Substitutions in a helical minibinder against the toxin RelE

An arginine stands on a strand of the target, the addiction module toxin RelE from Gammaproteobacteria, with leucines and an acidic loop nearby. The binder is an 87-residue helical protein. All structures and outcomes below come from computation, and none from an experiment.

Target sequence: MAEKRRVTQTLTFKKALKKLKSNQKKDLDKAVNTLLENPLMGKQKKGDLSDLRVHKFTMAKQLTLLGYKYEDGELVLRLITFGSHNIMGVC

Starting binder: MSVEEYLRRLDRLEERRRELKREAAKSRSREVRETAIIILSVGYEFVQKARRMILAGEGDPEELVRFVSNYMRQARAKIERLRRELE

Modelled complex:
Amino acid sequence: MAEKRRVTQTLTFKKALKKLKSNQKKDLDKAVNTLLENPLMGKQKKGDLSDLRVHKFTMAKQLTLLGYKYEDGELVLRLITFGSHNIMGVC
Amino acid sequence: MSVEEYLRRLDRLEERRRELKREAAKSRSREVRETAIIILSVGYEFVQKARRMILAGEGDPEELVRFVSNYMRQARAKIERLRRELE
């Protein structure tokens, strides 16, 4: 079986990662491990961005979307965004 | 302000979100297009959550609508900044 744990990160993703707190990083690590076991689970986008997949999960009680690409056994973490939900509660 | 008026404000915010999505899709930069898709997908979730909460009588409708409005303003600013940097 080819190696399933090859992960790379874009510069945009690395910048976002630097801003995360410890508990957020733990939730992100869990999400990445889930994707490594099932890389095609994220919603595939259409058209000229069809190689972009988006995984929706909760990171420290915040709605979080992780944009990634899976190619030739490599998971490329491209970007992540999340929103405050103090007013709206947990999604 | 009535529930109906808050819902109409959310409808206008969703229209603005869709317009921004269409505008960003024209960018020559793949990073701009990818960023817009993800940022505006979060915006969609916030519009829908605010709508559900207002209909359920949960929270303060004005604060919910202002939160979504602020998110859309910040999303537009980030996408525009990326376009200036990458185009």

The arginine is target R78, and it begins in a salt bridge with binder E34. Further along the binder's second helix, I37 rests on target K45 and L49, I38 on target V54, L79 and T81, and V42 on target L65, while binder E45 pairs with target K56. The end of that helix and part of the third gather around target M88. Each round is compared with the parent sequence, the best design up to that point.

Round 1. The modeled complex suggests that R30E/I37Y/I38M tightens binding to the target. Binder Y37 keeps the isoleucine's contacts with target K45 and L49, adds D48 and L52, and hydrogen-bonds to the K45 backbone. Flexible binder M38 gives up target T81 but spreads across L52, V54, L65, L66, G67 and L79. R30E costs a salt bridge to target D51 and a hydrogen bond to the D48 backbone, while removing a positive charge near target R78. The pose shifts. Broader packing is a plausible cause, though the three effects cannot be separated. This variant becomes the parent sequence.

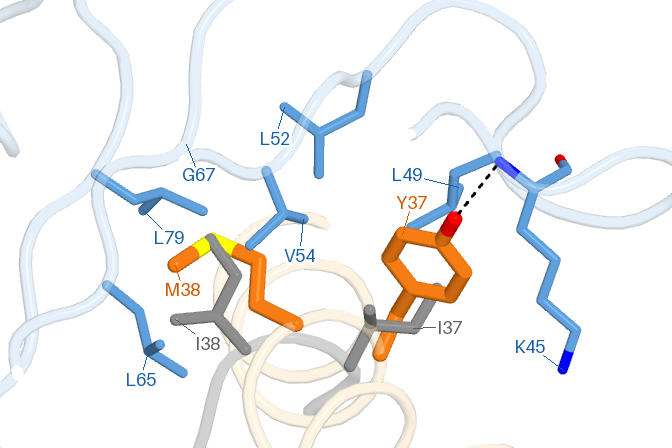
I38M and I37Y near target K45, L52, V54 and L65, with old side chains in gray, new ones in orange and target residues in blue. Throughout, dashed lines are the polar contacts of just the one model drawn; a bond that most other predictions lack is treated as absent in the text.

Round 2. Scoring of E30G/E34R/F46M places its predicted binding far below the parent sequence, and it is dropped. No reliable pose emerges. In the parent, binder E30 only grazes target R78, E34 forms a salt bridge with it, and F46 leans on target L63. Setting an arginine against R78 is the likeliest problem, although glycine may also weaken the helix.

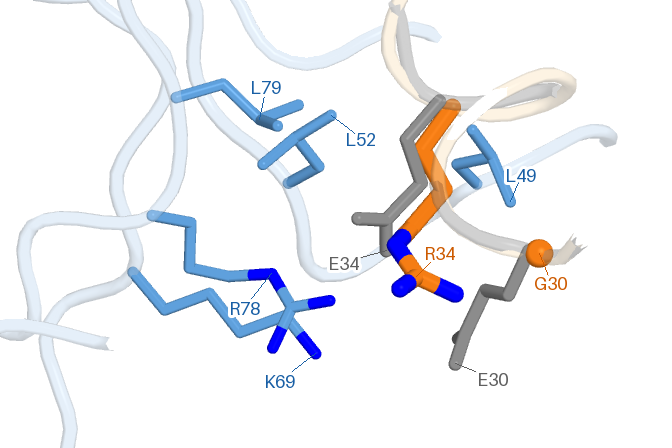
E34R and E30G overlaid on the parent pose, near target L52, K69 and R78.

Round 3. Predicted engagement of the target by the M38F/E45Y variant wanes sharply, so the parent stays. The model cannot place this binder with confidence. A rigid ring may fit poorly where binder M38 follows the target's strands, and tyrosine cannot reproduce the salt bridge from binder E45 to target K56. Either change could be responsible.

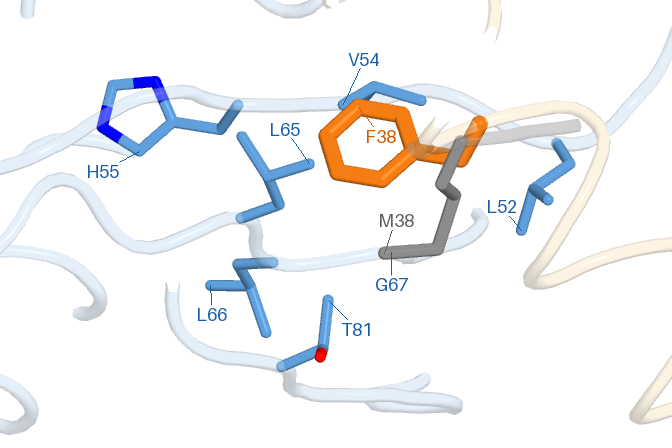
M38F overlaid on the parent pose, near target L52, V54, L65 and G67.

Round 4. With Y37K/F46M/K78S, affinity for the target will probably decrease greatly, and the variant is set aside. Its pose is uncertain. Binder K78 hardly reaches target T81, and F46 touches only target L63, so the largest known contact at stake belongs to Y37. Lysine there removes the ring and could bring a like charge toward target K45.

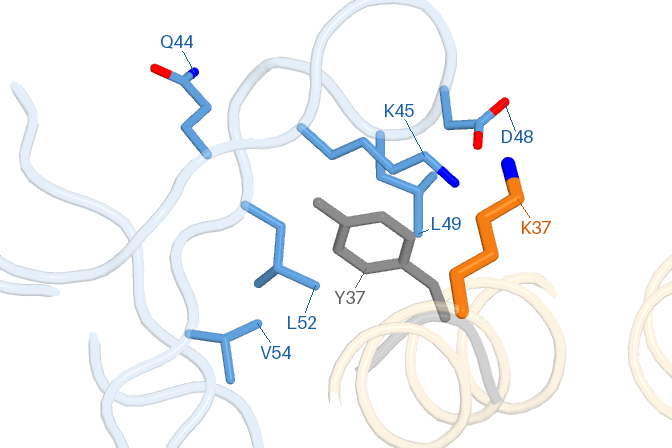
Y37K overlaid on the parent pose, near target K45, D48, L49 and L52.

Round 5. All told, the F46R/M53V/E63Q variant is predicted to bind more weakly and is not kept. Binder F46 touches target L63 and M53 brushes target M88, whereas none of the three new residues holds a lasting contact. The pose moves, gaining salt bridges to target K15 and K69, but binder Y37 loses its hydrogen bond to target K45 and its packing on L52. The new ion pairs apparently do not make up for these losses.

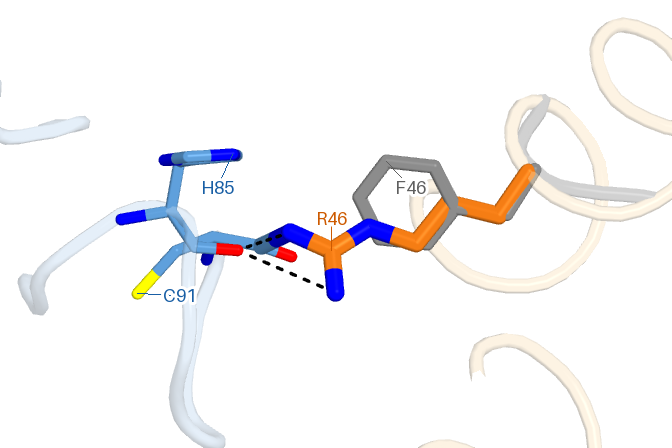
F46R near target H85 and C91, with the parent binder overlaid on the new pose.

Round 6. The modeled complex suggests that Y37K/N70R loosens binding, leaving the parent in place. Again there is no dependable pose. Binder N70 makes only a glancing contact with target S84, while Y37 covers K45, D48, L49 and L52. Y37K has now accompanied a decline with different partners, which points to it without isolating it.

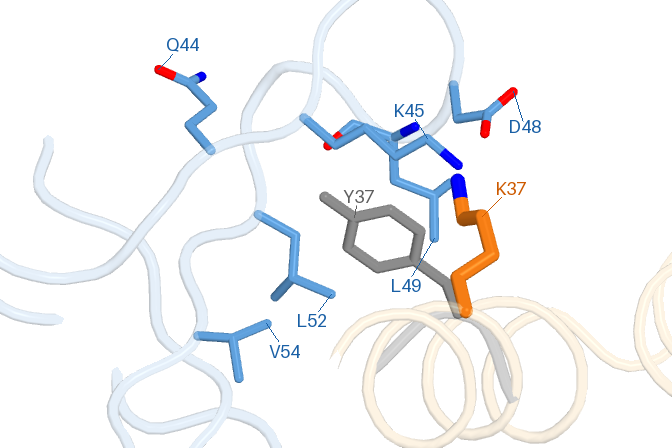
Y37K superimposed on the parent pose, beside target Q44, K45, L49 and L52.

Round 7. Scoring of Y37N/K78M puts its expected binding well below the parent sequence, which is retained. No convincing complex forms. Asparagine can hydrogen-bond, but it is probably too short to span the target loop from K45 to L52 as tyrosine does. Binder K78 has only its faint contact with target T81 to lose.

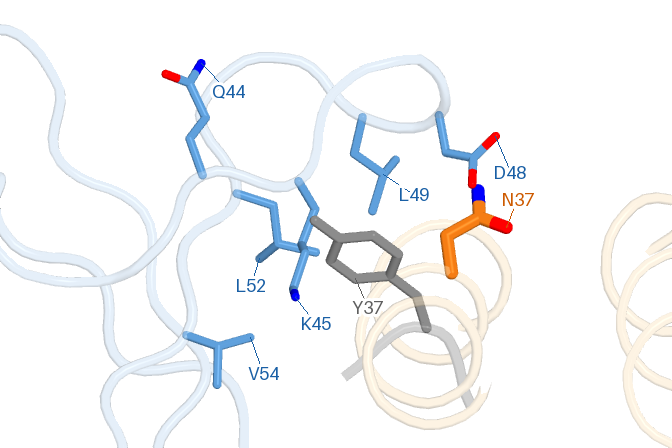
Y37N near target K45, D48, L49 and L52.

Round 8. Modeled engagement by the V42F variant weakens, and valine stays. Binder V42 sits against target K56 and L65, and with phenylalanine the pose becomes uncertain. This single substitution suggests that there is too little room between helix and target for an aromatic ring.

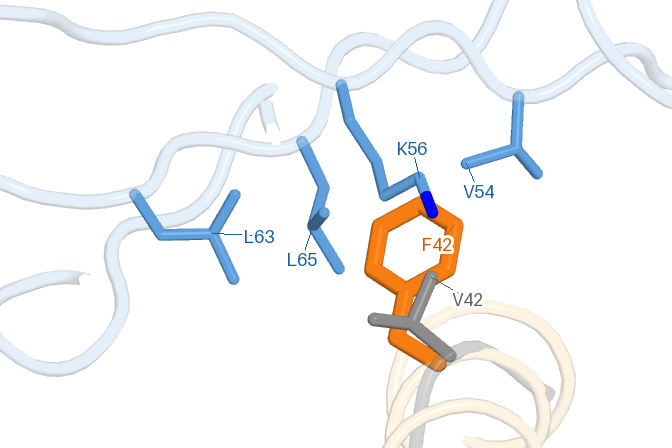
V42F overlaid on the parent pose, near target V54, K56, L63 and L65.

Round 9. With E31M, affinity is expected to fall steeply, so glutamate is kept. The model no longer settles on a pose. Binder E31 only rests against target T12 in the parent, which hardly explains so large an effect. Its charge or hydrogen-bonding ability may matter at this polar edge.

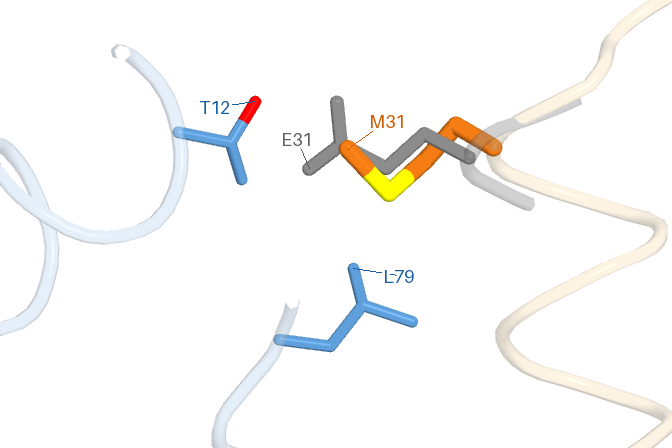
E31M near target T12 and L79.

Round 10. Overall, the E34F/F46I/K78E variant is predicted to bind much more weakly and is discarded. It has no trustworthy pose. Phenylalanine might replace the packing of binder E34 on target L52, but not its salt bridge to target R78. The other substitutions disturb lesser contacts, with target L63 and T81. As in round 2, loss of the acid is a reasonable suspect.

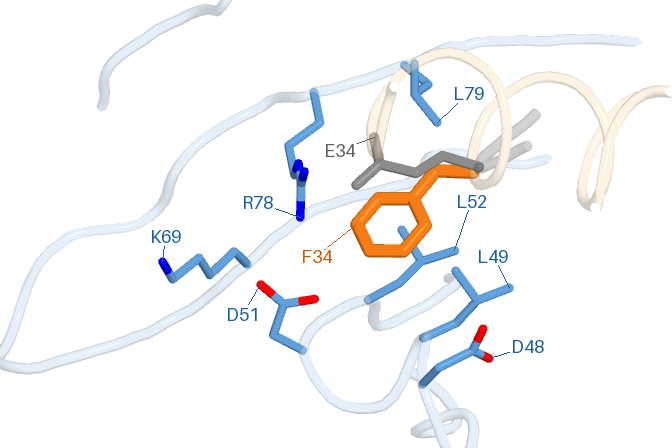
E34F near target D51, L52, K69 and R78.

Round 11. Modeling suggests that E30H/E34R/A50E greatly loosens binding, and the parent stands. The binder's placement is unresolved. Binder A50 has no regular contact in the parent, and E30 scarcely meets target R78. The charge reversal at binder position 34, shared with round 2, again offers the simplest explanation.

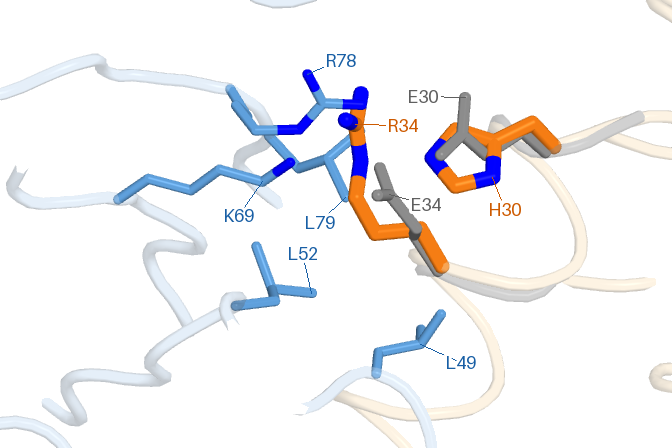
E34R and E30H overlaid on the parent pose, near target L49, K69 and R78.

Round 12. Scoring of Y37L/M53L leaves its predicted binding far beneath the parent sequence, so neither substitution is adopted. No firm pose is found. Binder M53 only skims target M88, while leucine at 37 lacks the tyrosine's reach and its hydroxyl group. Together with the lysine and asparagine variants, this suggests that the target's K45 loop prefers a broad ring to hydrophobicity or polarity alone.

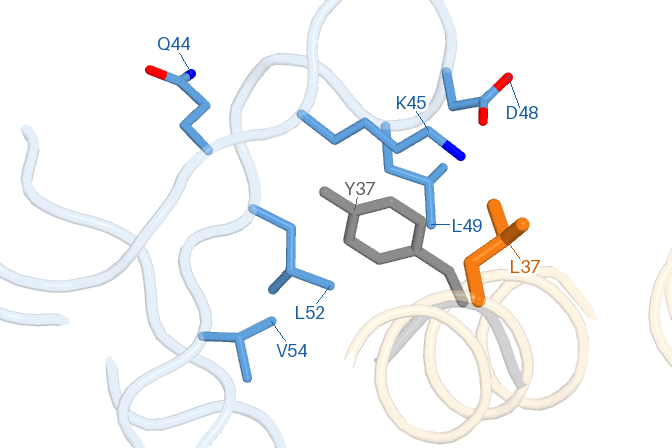
Y37L overlaid on the parent pose, near target K45, L49, L52 and V54.

Round 13. Computed engagement by the K21Y/K78M variant declines, and it goes no further. Binder Y21, on the first helix, just reaches target L49, and M78 grazes target T81 as the lysine does. Binder E34 gains a salt bridge to target K69, but Y37 and M38 both slip off target L52, which may account for the decline. A pose survives K78M here, making Y37N the likelier cause in round 7.

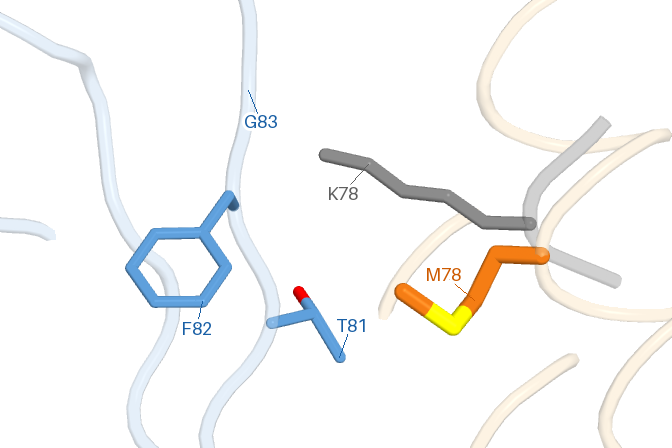
K78M near target T81, F82 and G83.

Round 14. With E30R/E31P/M38Y, affinity will probably drop a long way, and the parent is unchanged. The model gives no credible pose. Proline removes the contact of binder E31 with target T12 and may distort the helix. Tyrosine, like phenylalanine earlier, puts a rigid ring where binder M38 lies along the target's strands. The effect of restoring binder R30 cannot be read separately.

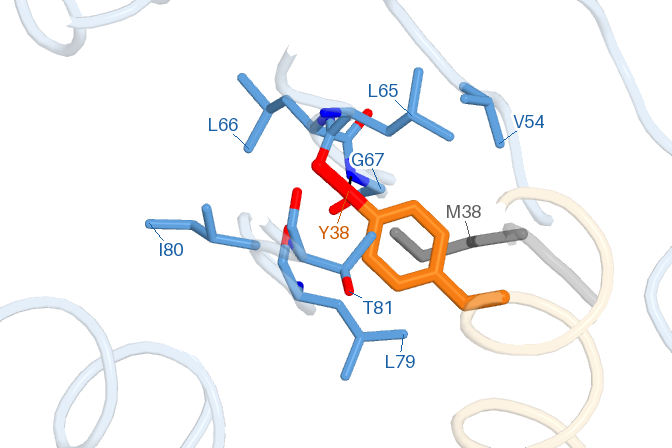
M38Y near target V54, L65, G67 and L79.

Round 15. All told, the F67E variant is predicted to bind more strongly and becomes the parent sequence. Binder F67, on the third helix, lies against target N86, I87 and M88, whereas glutamate touches only I87. The substitution is isolated, but these contacts do not explain the gain. A polar side chain may simply suit this spot near the target's C-terminus better than a bulky ring.

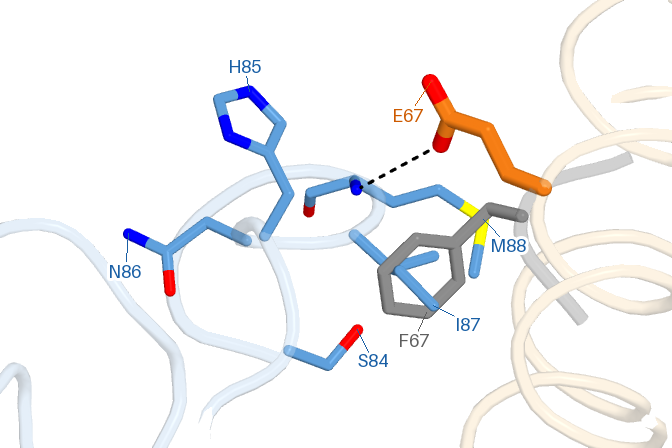
F67E near target S84, N86, I87 and M88.

Round 16. The model suggests that E67L/Y71I loosens binding considerably, so it is not carried forward. Binder L67 stays on target I87, and I71 joins it, replacing the tyrosine's faint contacts with target L63, L65 and S84. The pose shifts: binder E30 trades its salt bridge with target R78 for one with K69, and E31 leaves target T12. Extra hydrophobic contact with I87 may be drawing the binder into a poorer position.

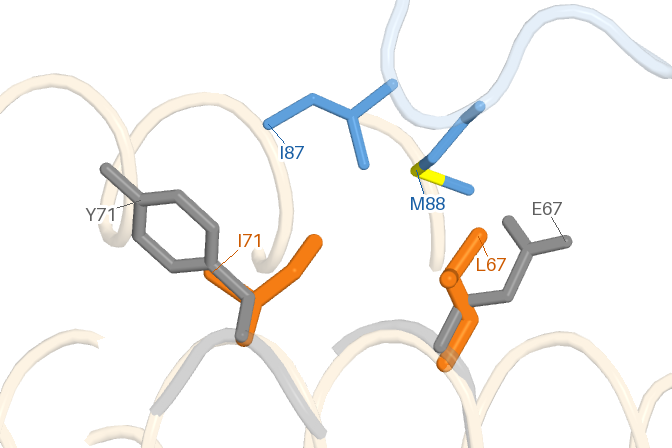
E67L and Y71I near target I87 and M88, with the parent binder overlaid on the new pose.

Round 17. Scoring of E34V/K49E/E67N ranks its predicted binding below the parent sequence, which remains. Binder V34 keeps contact with target L52 and L79 but cannot form the salt bridge to R78. Binder E49 loses the lysine's packing and backbone hydrogen bond with target M88. Binder N67 gains a hydrogen bond to the target N86 backbone, but in the shifted pose Y37 loses its own to target K45. The lost polar contacts plausibly outweigh the gains.

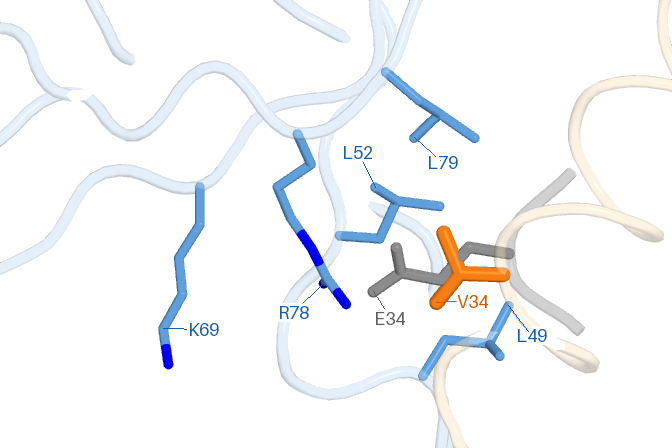
E34V near target L49, L52, R78 and L79.

Round 18. Predicted engagement by the I39K/F46M variant intensifies, making it the new parent sequence. Binder K39 keeps the isoleucine's contact with target T81. Binder F46 touches target L63, M88 and C91, while M46 lies along G83, S84, I87 and M88. The pose adjusts, bringing binder V42 onto target T81 and F82 and taking E31 off T12. Methionine may follow this stretch more closely, though credit belongs to the pair. Its presence here suggests that the losses in rounds 2 and 4 owe more to the accompanying substitutions.

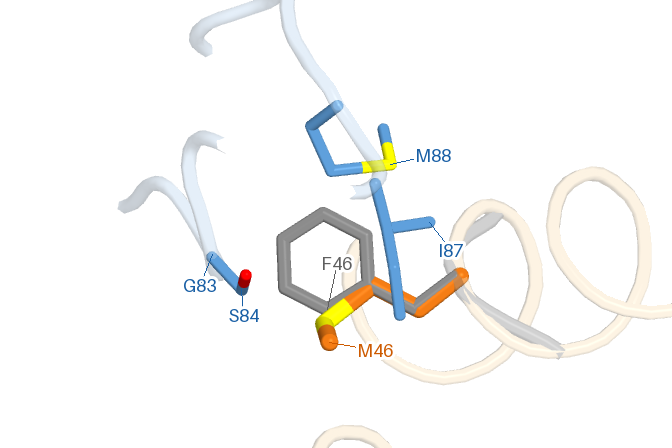
F46M near target G83, S84, I87 and M88, with the parent binder overlaid on the new pose.

Round 19. With E30R/E34D/T35M, affinity for the target will probably increase, and all three are kept. Binder R30 gives up the glutamate's salt bridges to target K69 and R78 and makes only light contacts. The shorter D34 keeps its bridge to target R78, exchanges K69 for K45, and hydrogen-bonds to S50, despite lying near the acidic D48 and D51. Binder M35 brushes target T12 and L79. Binder E31 now also pairs with target R78, and R33 with target D48. This reorganized charge network is a plausible source of the gain.

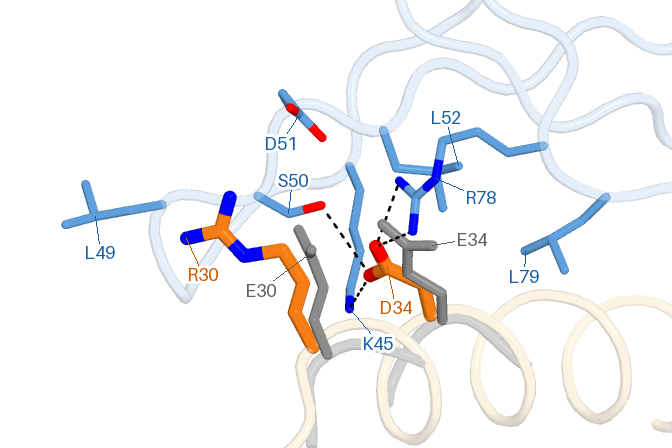
E34D and E30R near target K45, S50, D51 and R78.

The round 19 variant is the best overall. It has a confidently modeled interface and is predicted to bind far more strongly than the starting design.

Final binder: MSVEEYLRRLDRLEERRRELKREAAKSRSREVRDMAYMKLSVGYEMVQKARRMILAGEGDPEELVREVSNYMRQARAKIERLRRELE

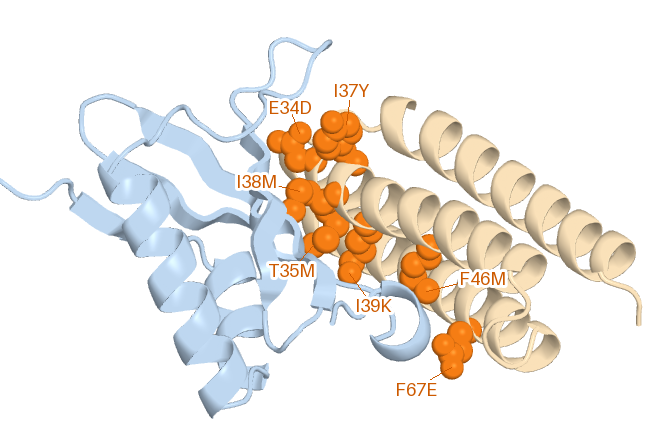
The whole final complex, with the target in pale blue, the binder in pale orange and side chains that differ from the start as orange spheres.

For this target, the predictions favor a helix with acids at one end and fitted packing through its middle. Binder position 34 does best as an acid facing target R78, with aspartate also reaching K45, and position 31 favors glutamate near target T12 and R78. Tyrosine at 37 covers the target's K45 loop, flexible methionine at 38 spans the hydrophobic strands, and small valine at 42 fits beside target L65. Binder R33 and E45 supply flanking salt bridges to target D48 and K56. Toward the target's C-terminus, the favored binder carries M46 and K49 against target I87, with E67 hydrogen-bonding to S84 and N86. Binder position 30 appears in improved designs with either charge.

The predictions disfavor methionine at binder position 31 and phenylalanine at 42 or 67, each judged by a single substitution. On less direct evidence from combined substitutions, they also argue against removing the acid at 34, replacing the tyrosine at 37, placing an aromatic ring at 38, and adding aliphatic side chains at 67 and 71.